The target is a DUF4347 domain-containing protein from an unclassified Okeania, and the sequence used may be just one domain of it. The binder is a nanobody of 119 residues. Every structure and outcome here is a computed prediction, and none has been measured at the bench.

Target sequence: MKNQDDRLSRSLKLDDRLPKAPGEGMLVAIAPDVEAIPTLEVGVRAGAKVLVLNPQRDSIAQITEAIGKSRISSLHLVSHGVSGSISLGGTVLSLANIQQYRQQLLEWGVSEILIYGCNVATKPEFLQVFHKLTGANIAASTKKVGNPVNGGSWELETVIGEVKSLLAF

Starting nanobody: QVQLVESGGGLVQAGGSLRLSCAASGSVSRPVKRGWYRQAPGKQRELVAAIGISGSTNYADSVKGRFTISRDNAKNTVYLQMNSLKPGDTAVYYCNLVAMERHERVDYWGQGTQVTVSS

Predicted complex (target, then binder):
Amino acid sequence: MKNQDDRLSRSLKLDDRLPKAPGEGMLVAIAPDVEAIPTLEVGVRAGAKVLVLNPQRDSIAQITEAIGKSRISSLHLVSHGVSGSISLGGTVLSLANIQQYRQQLLEWGVSEILIYGCNVATKPEFLQVFHKLTGANIAASTKKVGNPVNGGSWELETVIGEVKSLLAF
Amino acid sequence: QVQLVESGGGLVQAGGSLRLSCAASGSVSRPVKRGWYRQAPGKQRELVAAIGISGSTNYADSVKGRFTISRDNAKNTVYLQMNSLKPGDTAVYYCNLVAMERHERVDYWGQGTQVTVSS
Repeated sequence: MKNQDDRLSRSLKLDDRLPKAPGEGMLVAIAPDVEAIPTLEVGVRAGAKVLVLNPQRDSIAQITEAIGKSRISSLHLVSHGVSGSISLGGTVLSLANIQQYRQQLLEWGVSEILIYGCNVATKPEFLQVFHKLTGANIAASTKKVGNPVNGGSWELETVIGEVKSLLAF
Repeated sequence: QVQLVESGGGLVQAGGSLRLSCAASGSVSRPVKRGWYRQAPGKQRELVAAIGISGSTNYADSVKGRFTISRDNAKNTVYLQMNSLKPGDTAVYYCNLVAMERHERVDYWGQGTQVTVSS
């Protein structure tokens, strides 16, 4: 018997006969100040877990709890961003404070992080540290992210590592 | 690279207690967390409890206050103390180790141990 094949089969699903939803293993965390949250919630891929962050609580703690409640392989952060930062409501994550979260980030255990925030990739050192601390491959943008009607795009052109996940939207 | 062996399952009356153990042999380069999942017939596998490398813990809402995860690093073993057991806790319990390998999450699983709670 091939132990590697048995582990992969068991780690992916209890029963491979069941269809997999496109959003299975996906956690979509939405910052509370993002526009049109109800529209975003209905627009996520089927099977995805959705977390609208509470601005009264630490945002990294909320994400950490949500990851811990389910088997999450890809984390999708929908937020406002400015050069090298992710605004998650109660937390703005940047080089200035990311080490404060080292313990939580090391324990997330997600393979991929996709960041739907404007201009987050314009400071690549932030993404490199985030990649190192989480162990996850990262996709982000140097441009405006969001609804094309408002001049944005959902495309995440800056990639550290290999990102295979579908976009959340 | 790593093998996980569960023990401690069995039959117990409601209100009783069991302690599950999960010994790990071998190693991984970047361990993230260890945990317990369970699966009842006809249901999806669900997290019960997890403990991170730092000692931080996470519990399913349905077991909070009744179950406790702990570890003994010298024995490379994690434990699940299950108190005040209910028939709804009946399931196969799987121990789990999560590691990051080349920036990919890899889950290692034990073979499972049956826990049956009779009313």

Residues are numbered sequentially along each chain, without an antibody numbering scheme. In the starting model, the binder's CDR2 meets a target helix, where Ile53, Ser54 and Ser56 hydrogen-bond to target Glu107. Binder Asn58 reaches target Glu65 and Gly68 on another helix. CDR3 lies along the target loops carrying Gly109, Ser111 and Gly135, and its Asp107 forms a salt bridge with target Arg71. From CDR1, Arg30 bonds to the backbone of target Leu133 and Val32 rests against target Glu107 and Gly109. Framework residues Tyr37 and Leu47 lean on target Arg71 and Lys69, respectively.

Each mutant is built on and compared with the template, meaning the best design so far. Mutations always refer to the binder.

## Mutant 1: Ile53→Gln

Ile53, in CDR2, hydrogen-bonds to target Glu107 through its backbone. Swapped into the template, Ile53→Gln is predicted to impair binding. Glutamine keeps the same bond, so the contacts do not explain the loss. The template stays as it is.

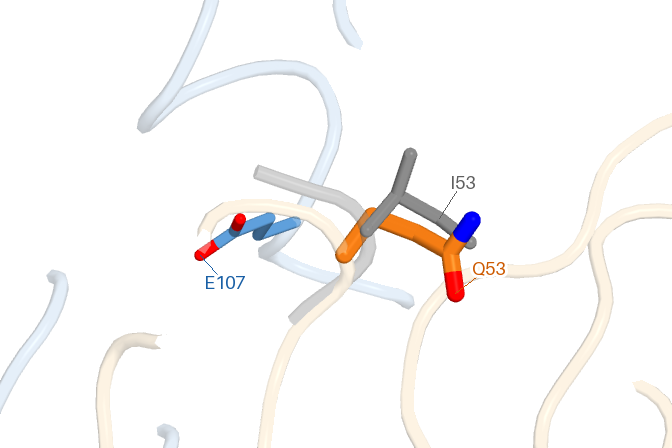
Ile53→Gln beside target Glu107, with the old side chain in gray, the new one in orange and target residues in blue. Here and below, any dashes link polar atoms that lie close in one sampled model; a bond that most other predictions lack is treated as absent in the text.

## Mutant 2: Arg105→Pro

Arg105, in CDR3, bonds to the backbones of target Ile72 and Gly109, and through its own backbone to target Ser111. It also sits near the like charge of target Arg71. In the presence of Arg105→Pro, modelled binding appears essentially unaffected.

Proline only grazes target Gly109 and Ser111, and the nanobody repositions. Binder Arg30, Tyr37 and Leu47 lose their contacts, while Ile53 reaches target Gln103 and Glu104 bonds to target Ser111. These gains, with relief of the charge repulsion, may offset the losses. The mutation is not kept.

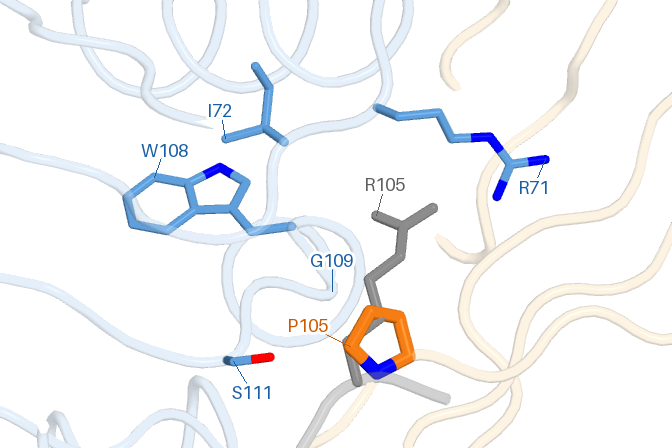
Arg105→Pro with target Arg71, Ile72, Gly109 and Ser111.

## Mutant 3: Lys33→Val

Lys33, in CDR1, makes only light contact with target Ile67, Gly68, Glu107 and Trp108. The predicted interaction between the target and the Lys33→Val variant suffers badly, and no reliable bound arrangement emerges.

Such faint contacts hardly account for so large an effect. One possibility is that the long, positive lysine complements target Glu107 and nearby backbone carbonyls, as a short, nonpolar valine cannot. Lys33 stays.

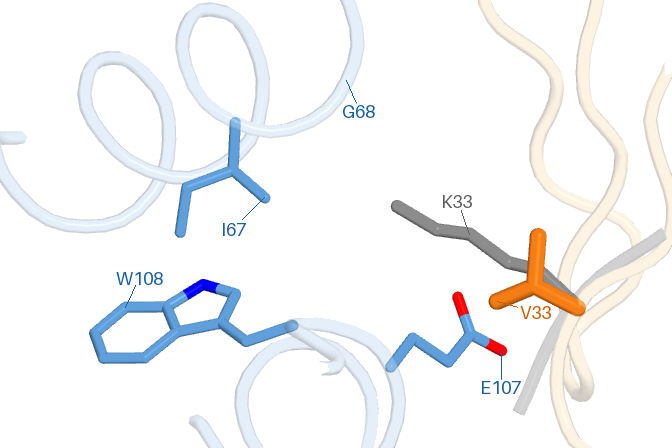
Lys33→Val overlaid on the template's pose, with target Ile67, Gly68, Glu107 and Trp108.

## Mutant 4: Arg105→Asn

A small, neutral amide replaces the CDR3 arginine that bonds to target Ile72, Gly109 and Ser111. Arg105→Asn weakens predicted binding.

Asparagine preserves those hydrogen bonds and lies against target Arg71 without repelling it, but no longer packs against target Gly109. The binder also moves: its Gln111 meets target Arg7, and its Ile53 loses the bond to target Glu107. The cost may come from this rearrangement, and removing the like charge is evidently not enough for a gain. The template is unchanged.

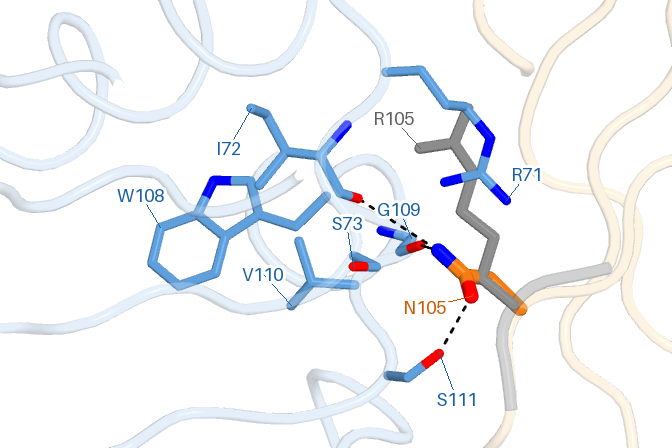
Arg105→Asn with target Arg71, Ile72, Gly109 and Ser111.

## Mutant 5: His103→Gly

His103, in CDR3, rests against target His131 and Gly135 and bonds to the Gly135 backbone. Computed affinity following His103→Gly turns out lower.

Glycine merely brushes target Ser111, Gly135, Ala136 and Asn137. The imidazole ring probably matters because it offers both a flat packing surface and a hydrogen-bonding group, and glycine may also loosen the loop. His103 is retained.

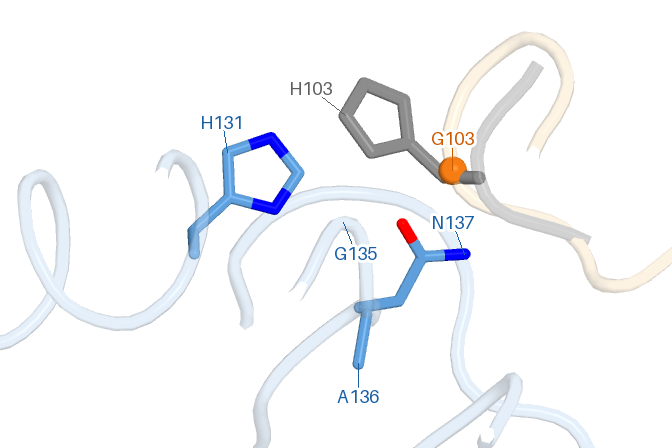
His103→Gly with target His131, Gly135, Ala136 and Asn137.

## Mutant 6: Met100→Tyr

Met100, in CDR3, lies against target Gly109 and Gly135. Placed in the template, Met100→Tyr severely impairs predicted binding, leaving no trustworthy model of the complex.

Packing against glycines means packing directly against backbone. Flexible methionine can follow such a surface, whereas a broad, rigid ring probably cannot fit. The mutation is dropped.

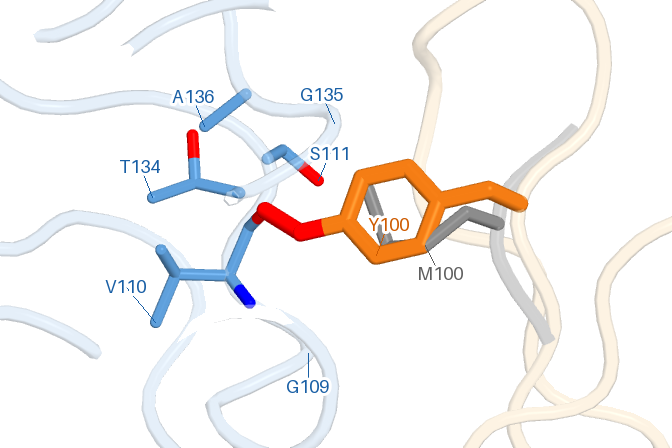
Met100→Tyr with target Gly109, Val110, Thr134 and Gly135.

## Mutant 7: Gly52→Lys

Gly52, in CDR2, is only marginally in contact with target Glu107. With Gly52→Lys present, predicted binding appears about the same.

The lysine lies against target Glu107 without forming a salt bridge. The binder shifts, and its Ile53 and Ser56 lose their hydrogen bonds to that glutamate, so the new contact seems only to replace old ones. Gly52 remains.

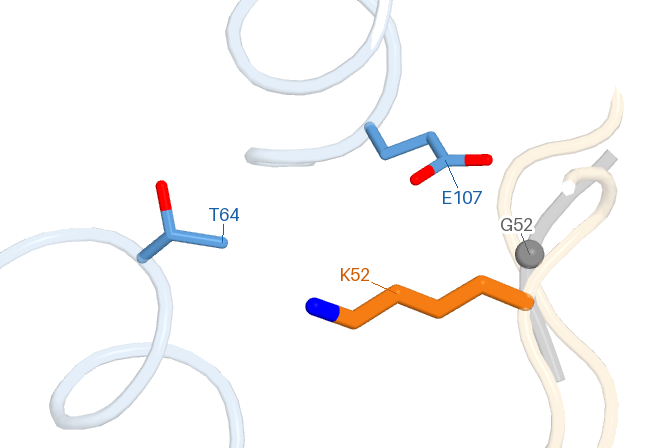
Gly52→Lys with target Thr64 and Glu107.

## Mutant 8: Ser54→Gln and Glu104→Arg

Ser54, in CDR2, touches target Gln103 and bonds to target Glu107 through both side chain and backbone. Glu104, in CDR3, just grazes target Ser111. The modelled interaction between the target and this double mutant benefits.

Gln54 gives up the side-chain bond but keeps the backbone one and lies against both target Gln103 and Glu107. Binder Gly55 adds a backbone bond to target Glu107. Arg104 forms a salt bridge with Glu112 on a target strand, bringing a complementary charge where there was a matching one. Either mutation could be responsible, since neither is tested alone. Both enter the template.

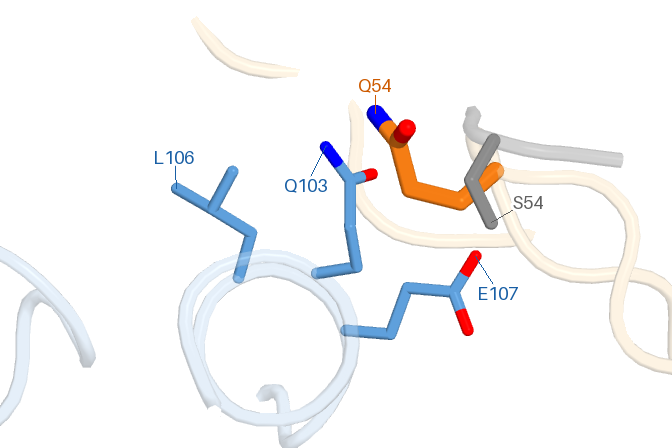
Ser54→Gln with target Gln103, Leu106 and Glu107.

## Mutant 9: Arg105→Lys

In the new template, Arg105 still bonds to the backbones of target Ile72 and Gly109, close to target Arg71. Arg105→Lys is predicted to weaken binding.

Lysine keeps the packing against target Gly109 and the backbone bond to target Ser111, but loses the bonds to Ile72 and Gly109. It thus seems to retain arginine's repulsion with target Arg71 without the compensating hydrogen bonds. Arg105 stays.

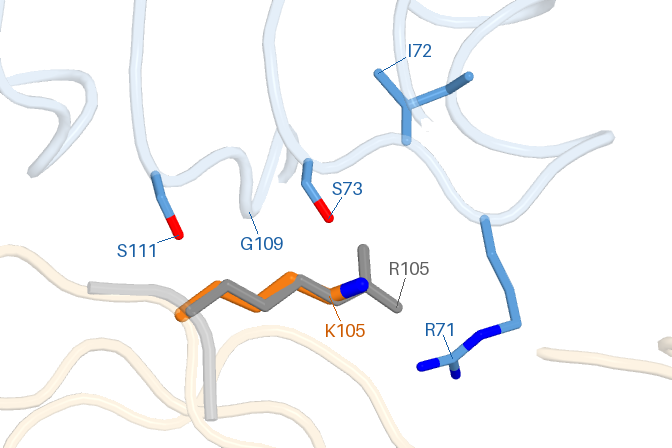
Arg105→Lys with target Arg71, Ile72, Gly109 and Ser111.

## Mutant 10: Met100→Phe

Phenylalanine replaces the CDR3 methionine that covers target Gly109 and Gly135. Expected affinity following Met100→Phe turns out far lower, and the binder finds no dependable placement.

Since phenylalanine fares like tyrosine, the hydroxyl is unlikely to be the problem. The shared aromatic ring probably crowds this spot. Met100 is retained.

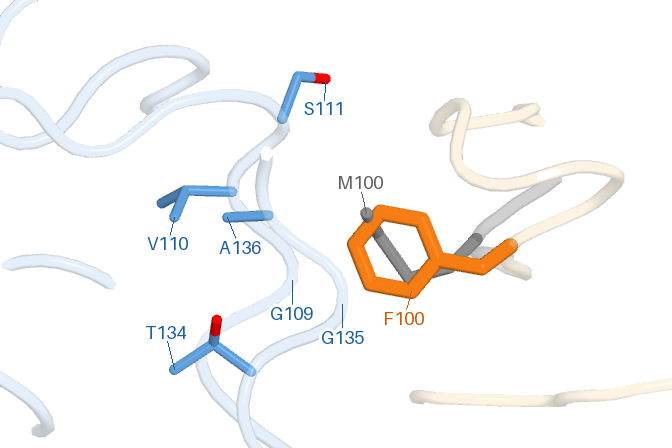
Met100→Phe with target Gly109, Val110, Thr134 and Gly135.

## Mutant 11: Arg30→Lys

Arg30, in CDR1, hydrogen-bonds to the backbone of target Leu133. Introduced into the template, Arg30→Lys impairs modelled binding.

Lysine makes no lasting contact with the target, and the nanobody settles differently. Binder His103 gains target Asn137, but Val32 loses target Gly109, Leu47 loses target Lys69, and Gly55 loses its bond to target Glu107. Charge alone seems insufficient here, and arginine's reach and forked hydrogen-bonding tip may be what counts. The template is unchanged.

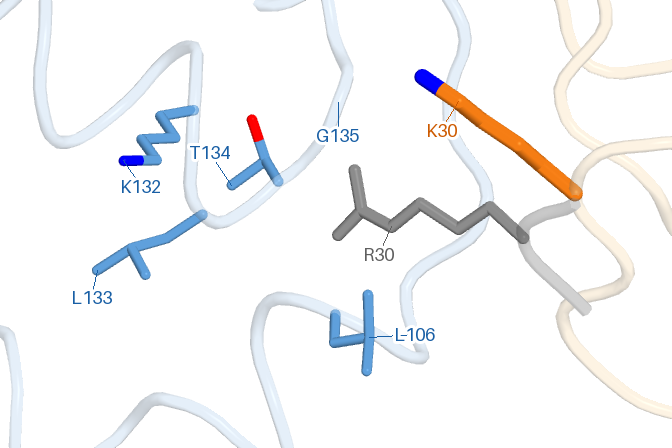
Arg30→Lys with target Lys132, Leu133, Thr134 and Gly135.

## Mutant 12: Asp107→Arg

Binder Asp107, in CDR3, forms the salt bridge with target Arg71. In the presence of Asp107→Arg, predicted binding appears greatly diminished, with no convincing docked structure.

The likely cause is that attraction becomes repulsion, in a place where binder Arg105 already brings positive charge near target Arg71. The mutation is discarded.

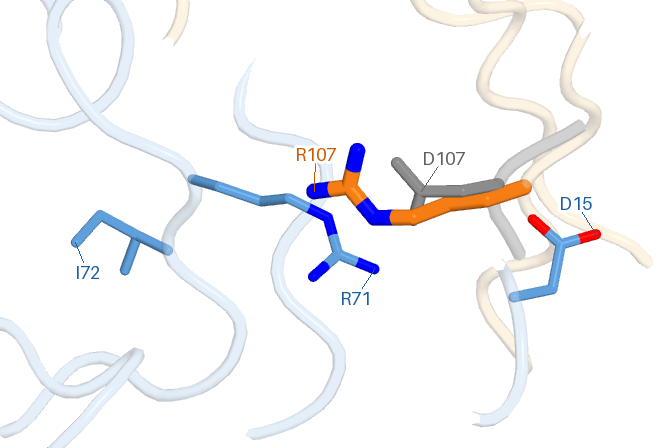
Asp107→Arg overlaid on the template's pose, with target Asp15, Arg71 and Ile72.

## Mutant 13: Asp107→Glu

The same CDR3 partner of target Arg71 now keeps its charge and lengthens by a methylene. The computed interaction between the target and the Asp107→Glu variant benefits.

The salt bridge persists, and binder Arg105 rearranges. It meets target Ser73 and escapes the close charge opposition with target Arg71, while giving up its bond to target Ile72 and its packing against target Gly109. The longer acid may let these charges space themselves more comfortably. This mutant becomes the template.

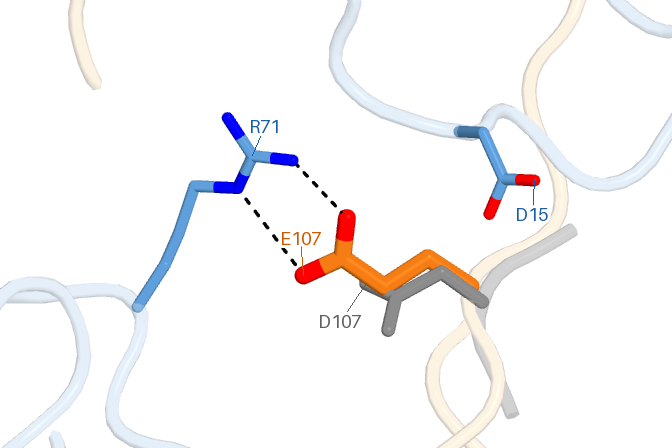
Asp107→Glu with target Asp15 and Arg71.

## Mutant 14: Ile53→Gln

This mutation returns on the updated template, where Ile53 still makes its backbone bond to target Glu107. Ile53→Gln has no appreciable effect on predicted binding.

The bond again survives, as it can with most side chains. The contacts do not show why the earlier penalty is absent, but the effect evidently depends on the surrounding design. Ile53 stays.

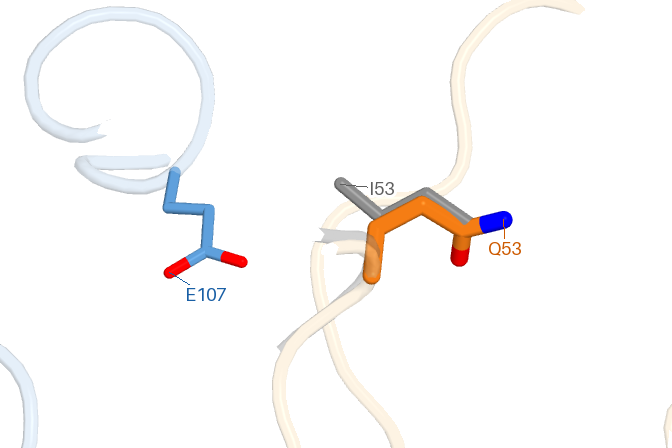
Ile53→Gln with target Glu107.

## Mutant 15: Arg30→Lys and Arg104→Asn

Arg30 bonds to the backbone of target Leu133, while Arg104 lies against target Ser111 and pairs with target Glu112. Predicted affinity following the two mutations turns out much lower.

Lys30 again finds no steady partner, and Asn104 only skims target Ser111, with the salt bridge gone. As the binder moves, its Arg105 picks up target Ile72, Gly109 and Val110, but Ile53 and Gly55 lose their bonds to target Glu107. Arg30→Lys alone was less damaging, which hints that the salt bridge matters, although that comparison spans different templates. Neither mutation is kept.

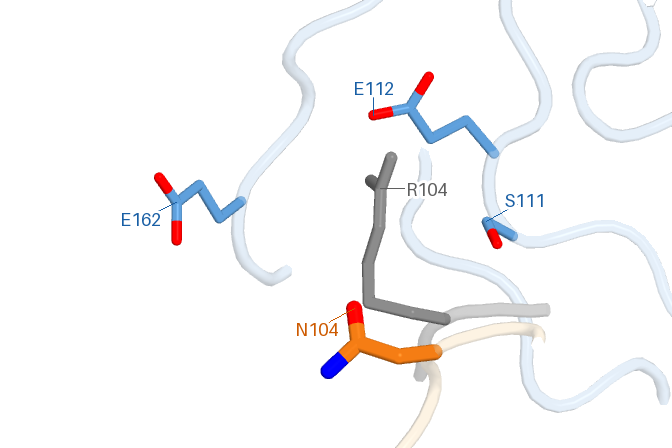
Arg104→Asn with target Ser111, Glu112 and Glu162.

## Mutant 16: Asn58→Tyr

In the current template, Asn58 of CDR2 simply rests against target Gly68. Swapped in, Asn58→Tyr is predicted to boost binding.

The ring spreads across target Glu65, Gly68 and Lys69, and the tyrosine hydrogen-bonds to target Glu107. Binder Ile53, Gly55 and Ser56 release that glutamate, while Lys33 gains bonds to the backbones of target Ile67, Gly68 and Ser70. Glycine probably leaves a flat patch on this helix that suits a ring, and the lysine's amine suits carbonyls at the helix end. The mutation is carried forward.

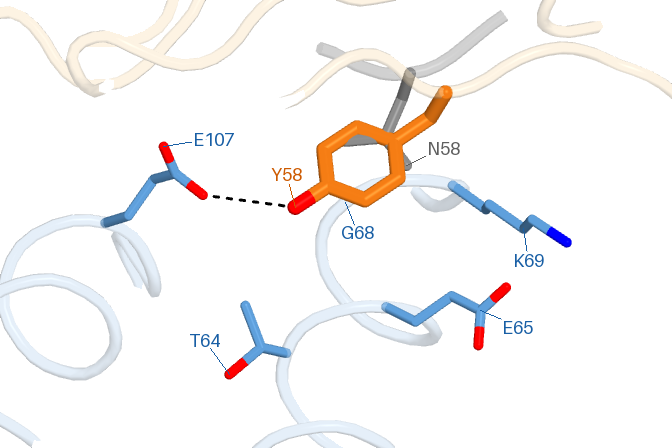
Asn58→Tyr with target Glu65, Gly68, Lys69 and Glu107.

## The final design

Mutant 16 is the best design overall, combining Ser54→Gln, Asn58→Tyr, Glu104→Arg and Asp107→Glu. It is predicted to bind far better than the start, with a confidently modelled interface.

Final nanobody: QVQLVESGGGLVQAGGSLRLSCAASGSVSRPVKRGWYRQAPGKQRELVAAIGIQGSTYYADSVKGRFTISRDNAKNTVYLQMNSLKPGDTAVYYCNLVAMERHRRVEYWGQGTQVTVSS

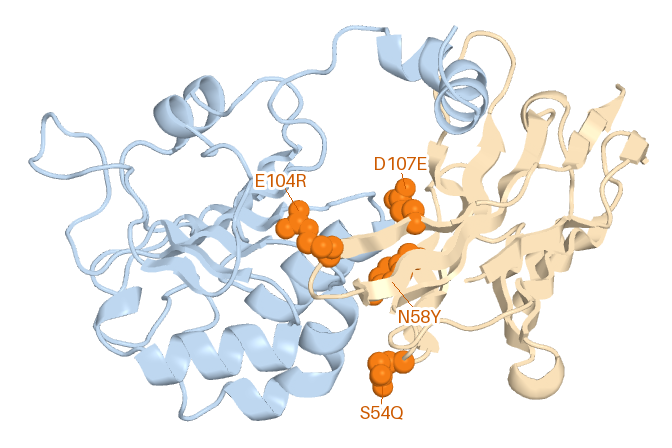
The whole final complex, with the target in pale blue, the binder in pale orange and side chains that differ from the start as orange spheres.

## What this target wants

The predictions favor complementary charges along CDR3. An acid at binder position 107, preferably glutamate, pairs with target Arg71, which binder Tyr37 and Trp109 also flank. Arginine at 104 pairs with target Glu112, though its benefit is never isolated. Over the target's glycine-bearing loops, the models prefer flexible methionine at 100 and histidine at 103.

On the helices, they favor tyrosine at binder position 58, with Gln54 alongside it engaging target Glu107, and lysine at 33 reaching the target backbone. Arginine does better than lysine at 30 and 105, although Arg30 makes no steady contact in the final model and proline is tolerated at 105 in the starting design.

The changes to avoid most, by these predictions, are aromatic rings at binder position 100, valine at 33, a positive charge at 107, and replacing Arg30 and Arg104 together. Glycine at 103 and asparagine at 105 are also disfavored, while glutamine at 53 and lysine at 52 bring no predicted gain.